# Design review: a nanobody against an anaerobic benzoate catabolism regulator

The target was the anaerobic benzoate catabolism transcriptional regulator from Roseobacteraceae.

Target sequence: MTHHADIHVGKRIRHHRWLKGVTQQQLAEAVGIKFQQIQKYETGANRVSASRLWDIAATLDIPVAHFFDGIEDGAAPRQDVDSKDEAQLVADFRRLAKHQKTALRNVQSAILEVSF

Starting nanobody, numbered sequentially along the chain: EVQLVESGGGLVQPGGSLTLSCAASGSTSRIEATAWYRQAPGKKRELVAGIFRDGDIYYMDSVKGRFTISRDNAKNSVYLQMNSLRAEDTAVYYCAALVRLSPGSADFTAYWGQGTLVTVSS

The predicted pose of the binder on its target:
Amino acid sequence: MTHHADIHVGKRIRHHRWLKGVTQQQLAEAVGIKFQQIQKYETGANRVSASRLWDIAATLDIPVAHFFDGIEDGAAPRQDVDSKDEAQLVADFRRLAKHQKTALRNVQSAILEVSF
Amino acid sequence: EVQLVESGGGLVQPGGSLTLSCAASGSTSRIEATAWYRQAPGKKRELVAGIFRDGDIYYMDSVKGRFTISRDNAKNSVYLQMNSLRAEDTAVYYCAALVRLSPGSADFTAYWGQGTLVTVSS
């Protein structure tokens, strides 16, 4: 089982490598590893250590943080709904008209602003 | 076998806006990404922005918040909206379409347009 973050980071490595015109072999040589390791990183089959990710970012001349751009979007908001109660809440909210959604958000905001 | 035609370049004052277009023809279903690069006189070509088939988007840091890349699949076109233009944005802008070297390959080749000149000057 691969972690979704490993899949996302691997995809971003591949995408940035493509945009920079770098082959898998060229990237592997620059970082000092076998090209098969780059293949496994890009598919998420191997996790990338923080130090290795730093070296890859330096080779591609991008900030290391760019490998994490969009990671929350790729997880999709539905994957954040963990319980039956939360799933029901989302389903009910989607059935509301726009003015009802606005009213509910106003009530939620008022509740959250109450100091405890 | 992908052909690209850029358009929309021109002369604009600092702070102005331009929209660049990149129209693709040929084997467009094979395109995995389309990206904009630019090259100013005497400088190396640099990546500006890119958009991937899966919707993943990249911008270079100096254009974030000013440039927006978008795609219209029905027209096989990719656009670069450039706002708040500065003199440093002056360059020939090229679009490139990235296509896999072969089915299943992790490596890509690029098809390039001819470029469109953007000049930002008062």

All structures and binding outcomes here were computed, not measured.

## Trial 1: positions 54, 56, 100 and 107

This trial evaluated D to N at position 54 and D to G at 56 in CDR2, with R to Y at 100 and D to E at 107 in CDR3. Predicted binding was far weaker than for the starting design, which remained the baseline.

D54, D56 and D107 had formed salt bridges with target K11, R12 and R17, respectively. Losing acidic groups beside this basic surface may have hurt, but the variant could not be placed reliably, and no single change could be blamed.

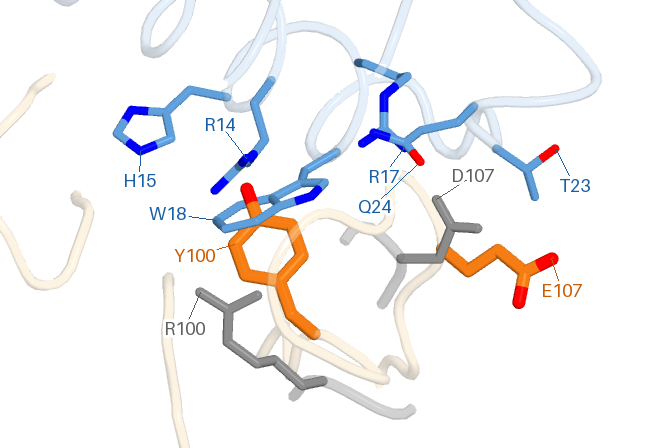
D to E at position 107 and R to Y at 100, overlaid on the earlier pose, with old side chains gray, new ones orange and target residues, including R14, R17 and W18, blue. Throughout, dashed lines are the polar contacts of just the one model drawn; a bond that most other predictions lack is treated as absent in the text.

## Trial 2: positions 56, 98, 106 and 108

Combining D to E at position 56, L to F at 98, A to T at 106 and F to P at 108 seemed to help predicted binding. This variant became the baseline.

The longer E56 kept the salt bridge to target R12 and also reached K11. In CDR3, T106 retained the backbone hydrogen bonds to target R17 and W18 and added a hydrogen bond to Q24. F98 touched target L19 as well as W18, while P108 and the unchanged R100 lay against that tryptophan. The trial did not separate these contributions.

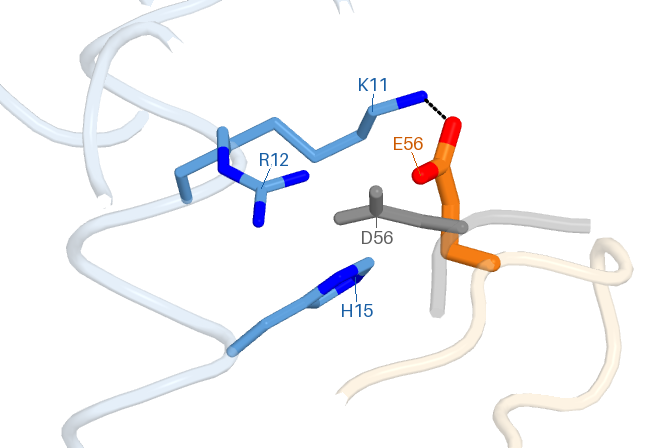
D to E at position 56, with target K11, R12 and H15.

## Trial 3: position 107

After D to Q at position 107, the binder was predicted to hold the target more loosely than the baseline did.

Neutral glutamine reduced the salt bridge with target R17 to a hydrogen bond and lost the bond to the Q24 backbone. This suggested that the negative charge mattered, although contacts elsewhere also changed.

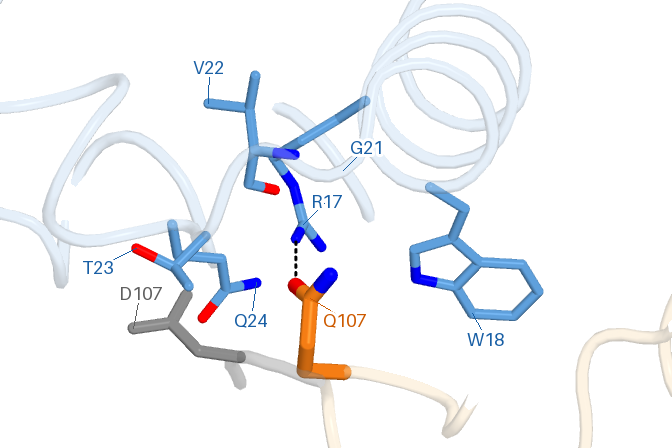
D to Q at position 107, with target R17, T23 and Q24.

## Trial 4: position 56

I judged E to N at position 56 neutral for predicted binding, and E56 stayed.

In a shifted pose, asparagine still rested against target H15 but gave up the salt bridges to K11 and R12. Those pairings were apparently dispensable, perhaps because nearby binder D54 still supplied a negative charge.

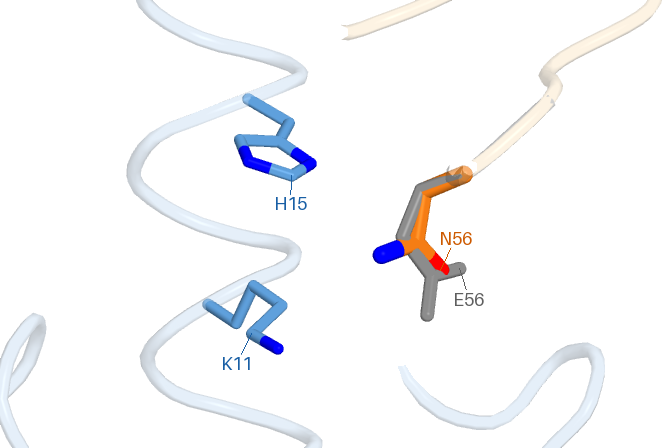
E to N at position 56, with target K11 and H15 and the old binder overlaid on the new pose.

## Trial 5: position 98

This trial evaluated F to L at position 98, restoring the starting residue. The variant was predicted to bind more strongly than the baseline and replaced it.

Either side chain contacted target W18 and L19, so the contacts alone did not explain the gain. The pose moved, and the smaller leucine may have let the hydrophobic surfaces fit together better.

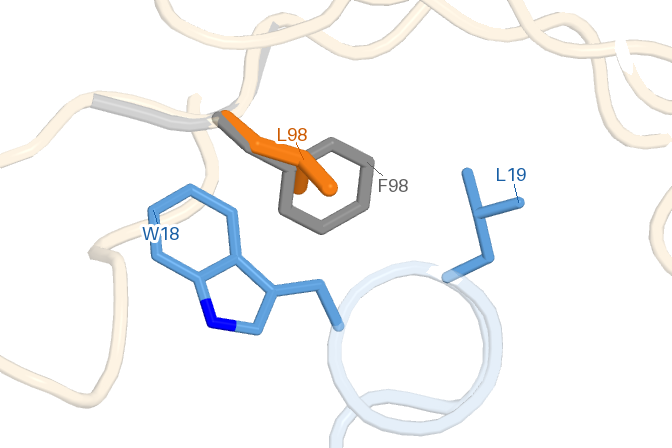
F to L at position 98, with target W18 and L19 and the old binder overlaid on the new pose.

## Trial 6: position 58

On a quick pass, Y to F at position 58 seemed to hurt predicted binding badly.

This CDR2 tyrosine had lain against target R12, H15, H16 and L19 and hydrogen-bonded to H15. Phenylalanine, lacking the hydroxyl, kept only H16 and L19 as the pose shifted. The hydroxyl probably helped position the binder, and a new bond from binder E56 to target H15 did not compensate.

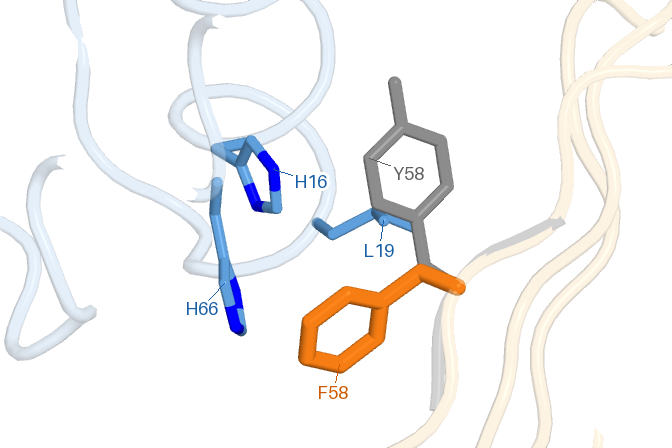
Y to F at position 58, with target H16, L19 and H66 and the old binder overlaid on the new pose.

## Trial 7: position 108

After P to Y at position 108, the binder's modelled grip was looser than the baseline's.

Tyrosine kept proline's contact with target W18 and added hydrogen bonds to the backbone of W18 and G21. However, the binder moved, and its T106 lost packing against target Q24. Accommodating the ring may have cost more than the new bonds returned.

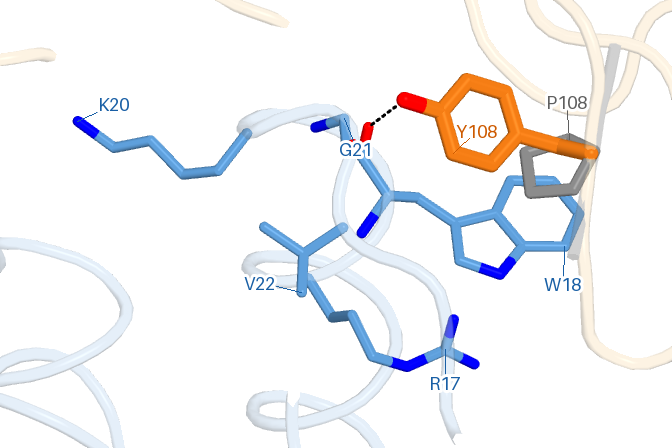
P to Y at position 108, with target R17, W18 and G21.

## Trial 8: position 52

I called F to T at position 52 a heavy loss for predicted binding.

The CDR2 phenylalanine had covered target H15, W18 and L19. No dependable pose emerged for the variant, but small, polar threonine was probably unable to bury the same surface.

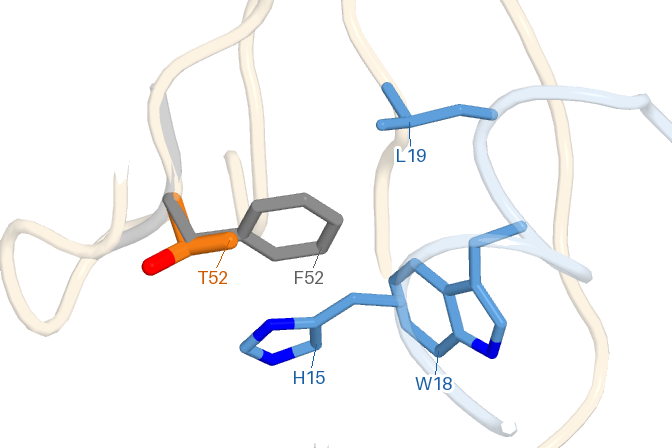
F to T at position 52, overlaid on the earlier pose beside target H15, W18 and L19.

## Trial 9: position 98

This trial evaluated L to D at position 98. Computed binding fell far below the baseline's.

Leucine had sat against target W18 and L19, where a carboxylate would likely shed water without gaining a charged partner. That remained an inference, since the variant's placement was uncertain.

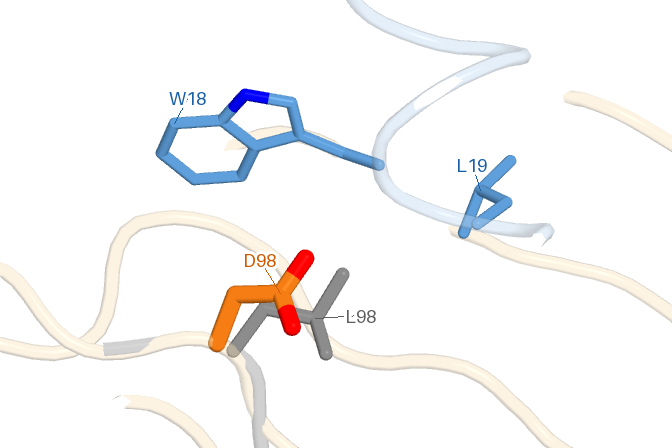
L to D at position 98, overlaid on the earlier pose beside target W18 and L19.

## Trial 10: position 108

A quick look at P to W at position 108 suggested a large drop in predicted binding.

Like proline, tryptophan touched target W18. As with tyrosine, though, the pose shifted and binder T106 lost its packing on target Q24, again suggesting limited room at this position.

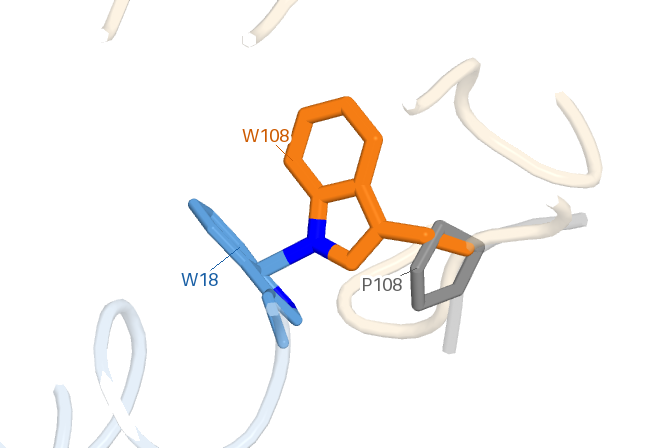
P to W at position 108, with target W18.

## Trial 11: positions 50, 58, 100 and 107

After G to L at position 50, Y to Q at 58, R to D at 100 and D to H at 107, the binder was expected to hold on far more loosely than the baseline.

The changes added bulk where G50 had grazed target L19, and replaced the binder's partners for target H15, W18 and R17. With no trustworthy pose, the cause stayed unresolved.

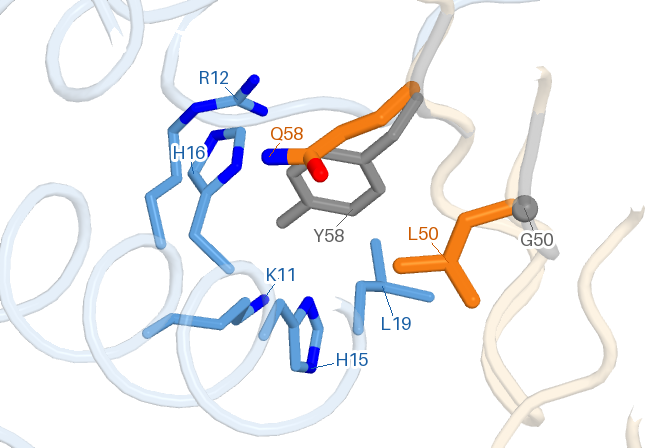
Y to Q at position 58 and G to L at 50, overlaid on the earlier pose beside target H15, H16 and L19.

## Trial 12: position 58

I rated Y to W at position 58 a major setback for predicted binding.

The larger ring kept target H16 and L19 but lost R12 and H15, including the hydrogen bond. The binder shifted, and its framework D61 lost a hydrogen bond to target H66. Aromatic character alone appeared insufficient here.

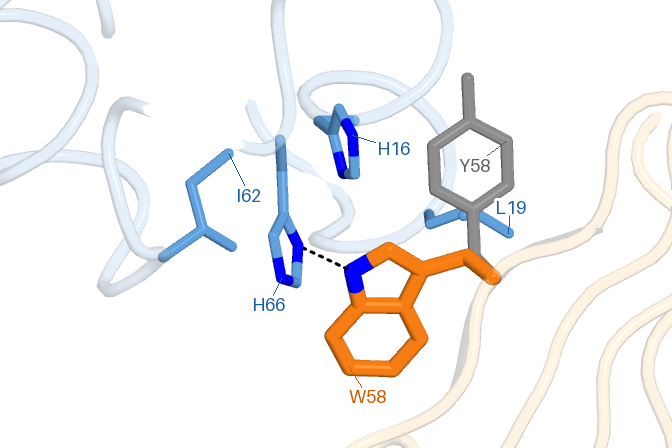
Y to W at position 58, with target H16, L19 and H66 and the old binder overlaid on the new pose.

## Trial 13: position 108

This trial evaluated P to A at position 108. The variant was predicted to bind about as strongly as the baseline, which kept proline.

Alanine preserved the contact with target W18, and binder T106 gained one with target R14. Alongside the aromatic variants, this suggested that compactness mattered more than proline's rigidity.

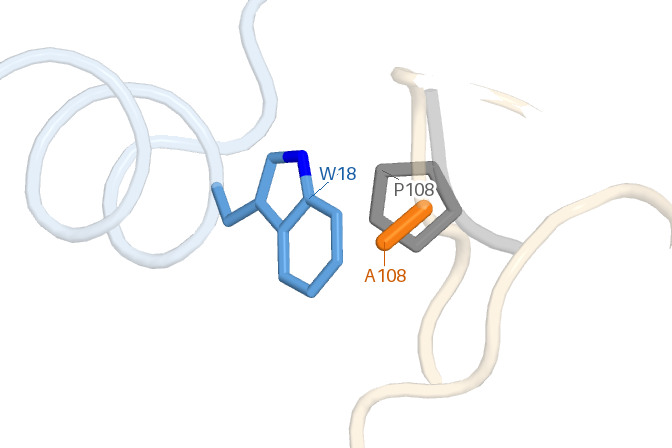
P to A at position 108, with target W18.

## Trial 14: position 58

On a quick pass, Y to Q at position 58 seemed to weaken predicted binding.

Glutamine hydrogen-bonded to target H16 and still touched L19, but lost tyrosine's contacts with R12 and H15. It cost less than phenylalanine or tryptophan had, possibly because its new polar contact partly compensated.

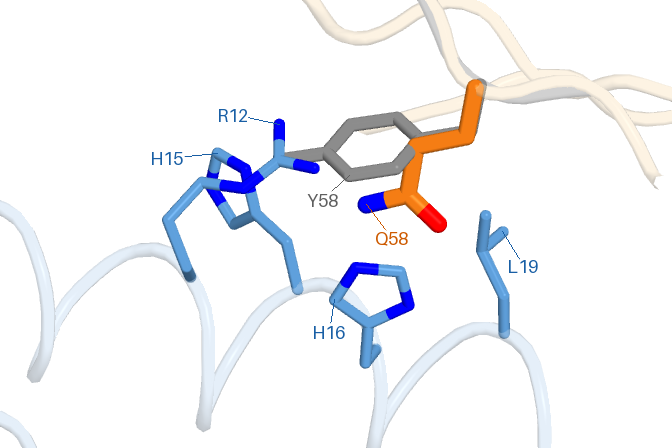
Y to Q at position 58, with target R12, H15, H16 and L19 and the old binder overlaid on the new pose.

## Trial 15: positions 54, 56, 98 and 100

After D to Y at position 54, E to D at 56, L to D at 98 and R to K at 100, the predicted hold was far looser than the baseline's.

The complex could not be modelled with confidence. Aspartate at 98 had been very damaging alone and could have accounted for this result, so the cost of removing D54's salt bridge to target K11 remained unknown.

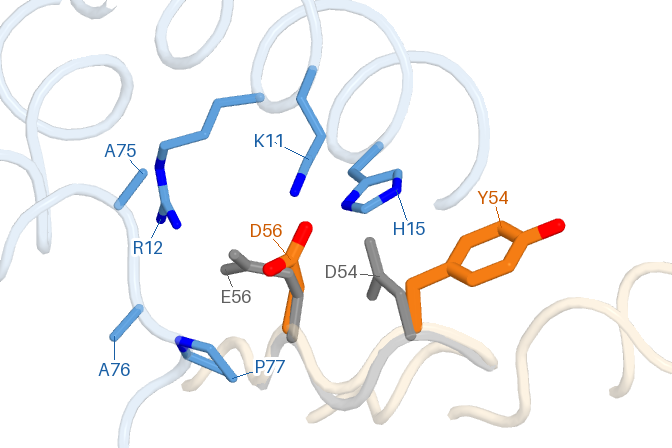
E to D at position 56 and D to Y at 54, overlaid on the earlier pose beside target K11, R12 and H15.

## Trial 16: position 100

I counted R to M at position 100 as a loss for predicted binding.

Arginine had leaned on target W18 while sitting near the like charge of target R14. Methionine removed that charge but only brushed W18, so the lost packing may have outweighed any relief from repulsion.

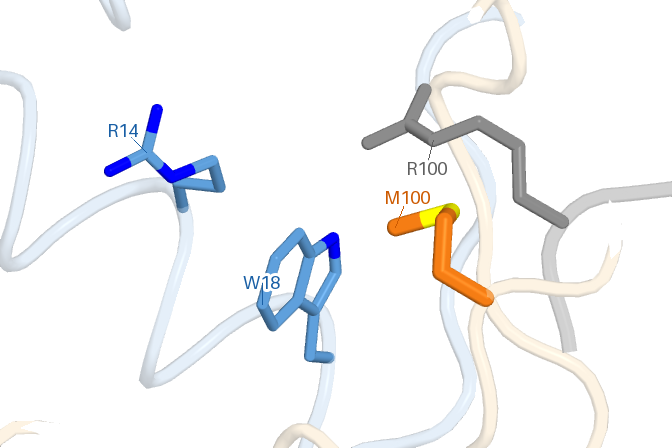
R to M at position 100, with target R14 and W18.

## Trial 17: positions 32, 55, 58 and 108

This trial evaluated E to D at position 32, G to L at 55, Y to Q at 58 and P to A at 108. Predicted binding was much weaker than the baseline's.

E32 in CDR1 had contacted target W18, and G55 in CDR2 had skimmed target P77 and R78. Individually, Q58 had cost less and A108 had been neutral, which pointed to the other changes or to the combination. No reliable pose was available to check this.

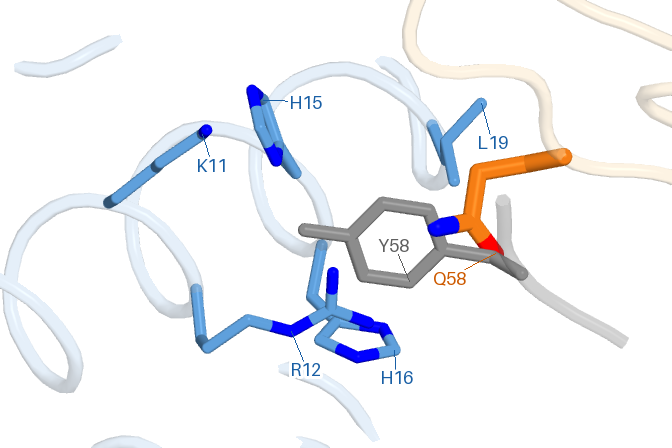
Y to Q at position 58, with target R12, H15, H16 and L19.

## Trial 18: position 100

A quick look at R to P at position 100 suggested stronger predicted binding, and the variant became the baseline.

Proline removed the positive charge near target R14 and, unlike methionine, stayed packed against W18. That combination plausibly explained the gain, perhaps aided by a stiffer CDR3, even though binder T106 lost its packing on target Q24.

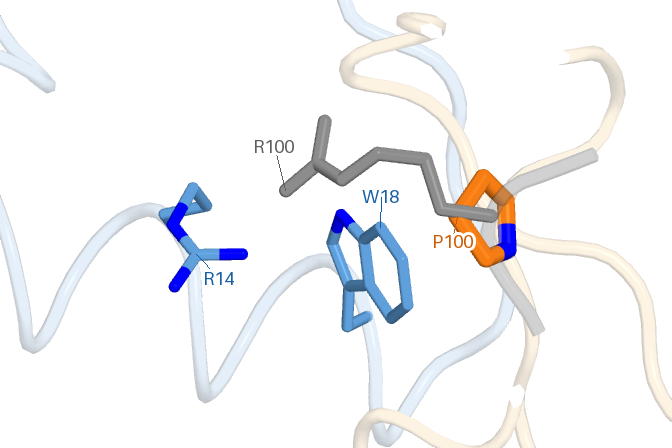
R to P at position 100, with target R14 and W18.

## The best design and what the target favored

Trial 18 gave the best design: EVQLVESGGGLVQPGGSLTLSCAASGSTSRIEATAWYRQAPGKKRELVAGIFRDGEIYYMDSVKGRFTISRDNAKNSVYLQMNSLRAEDTAVYYCAALVPLSPGSTDPTAYWGQGTLVTVSS

It carried D to E at position 56, R to P at 100, A to T at 106 and F to P at 108. Its interface was modelled confidently, and its predicted binding was far better than the starting design's.

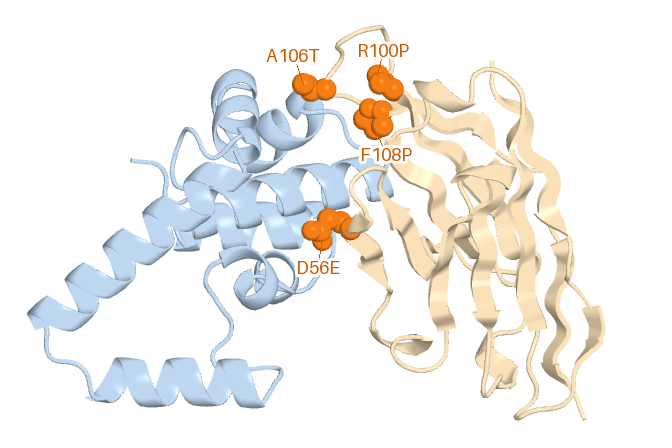
The final complex, with the target pale blue, the binder pale orange and side chains that differ from the start as orange spheres.

The predictions favored close hydrophobic packing around target W18 and L19. On the binder, that meant phenylalanine at 52, leucine at 98, proline at 100 and a compact proline or alanine at 108. At 58 they favored tyrosine, whose ring covered the helix while its hydroxyl could bond to target H15.

Around that core, they favored aspartate at 107 opposite target R17. Binder D54 and E56 paired with the target's K11 and R12 patch, although the charge at 56 appeared optional. Binder T106 bonded to target R17, W18 and Q24, but neither it nor D54 was tested alone. The framework contacts also went untested: Y37 and L47 with target L19, D61 with target H66, and K64 with target D69.

The predictions argued against a small polar residue at 52, a negative charge at 98, large aromatics at 108, and giving up either the hydroxyl at 58 or the carboxylate at 107.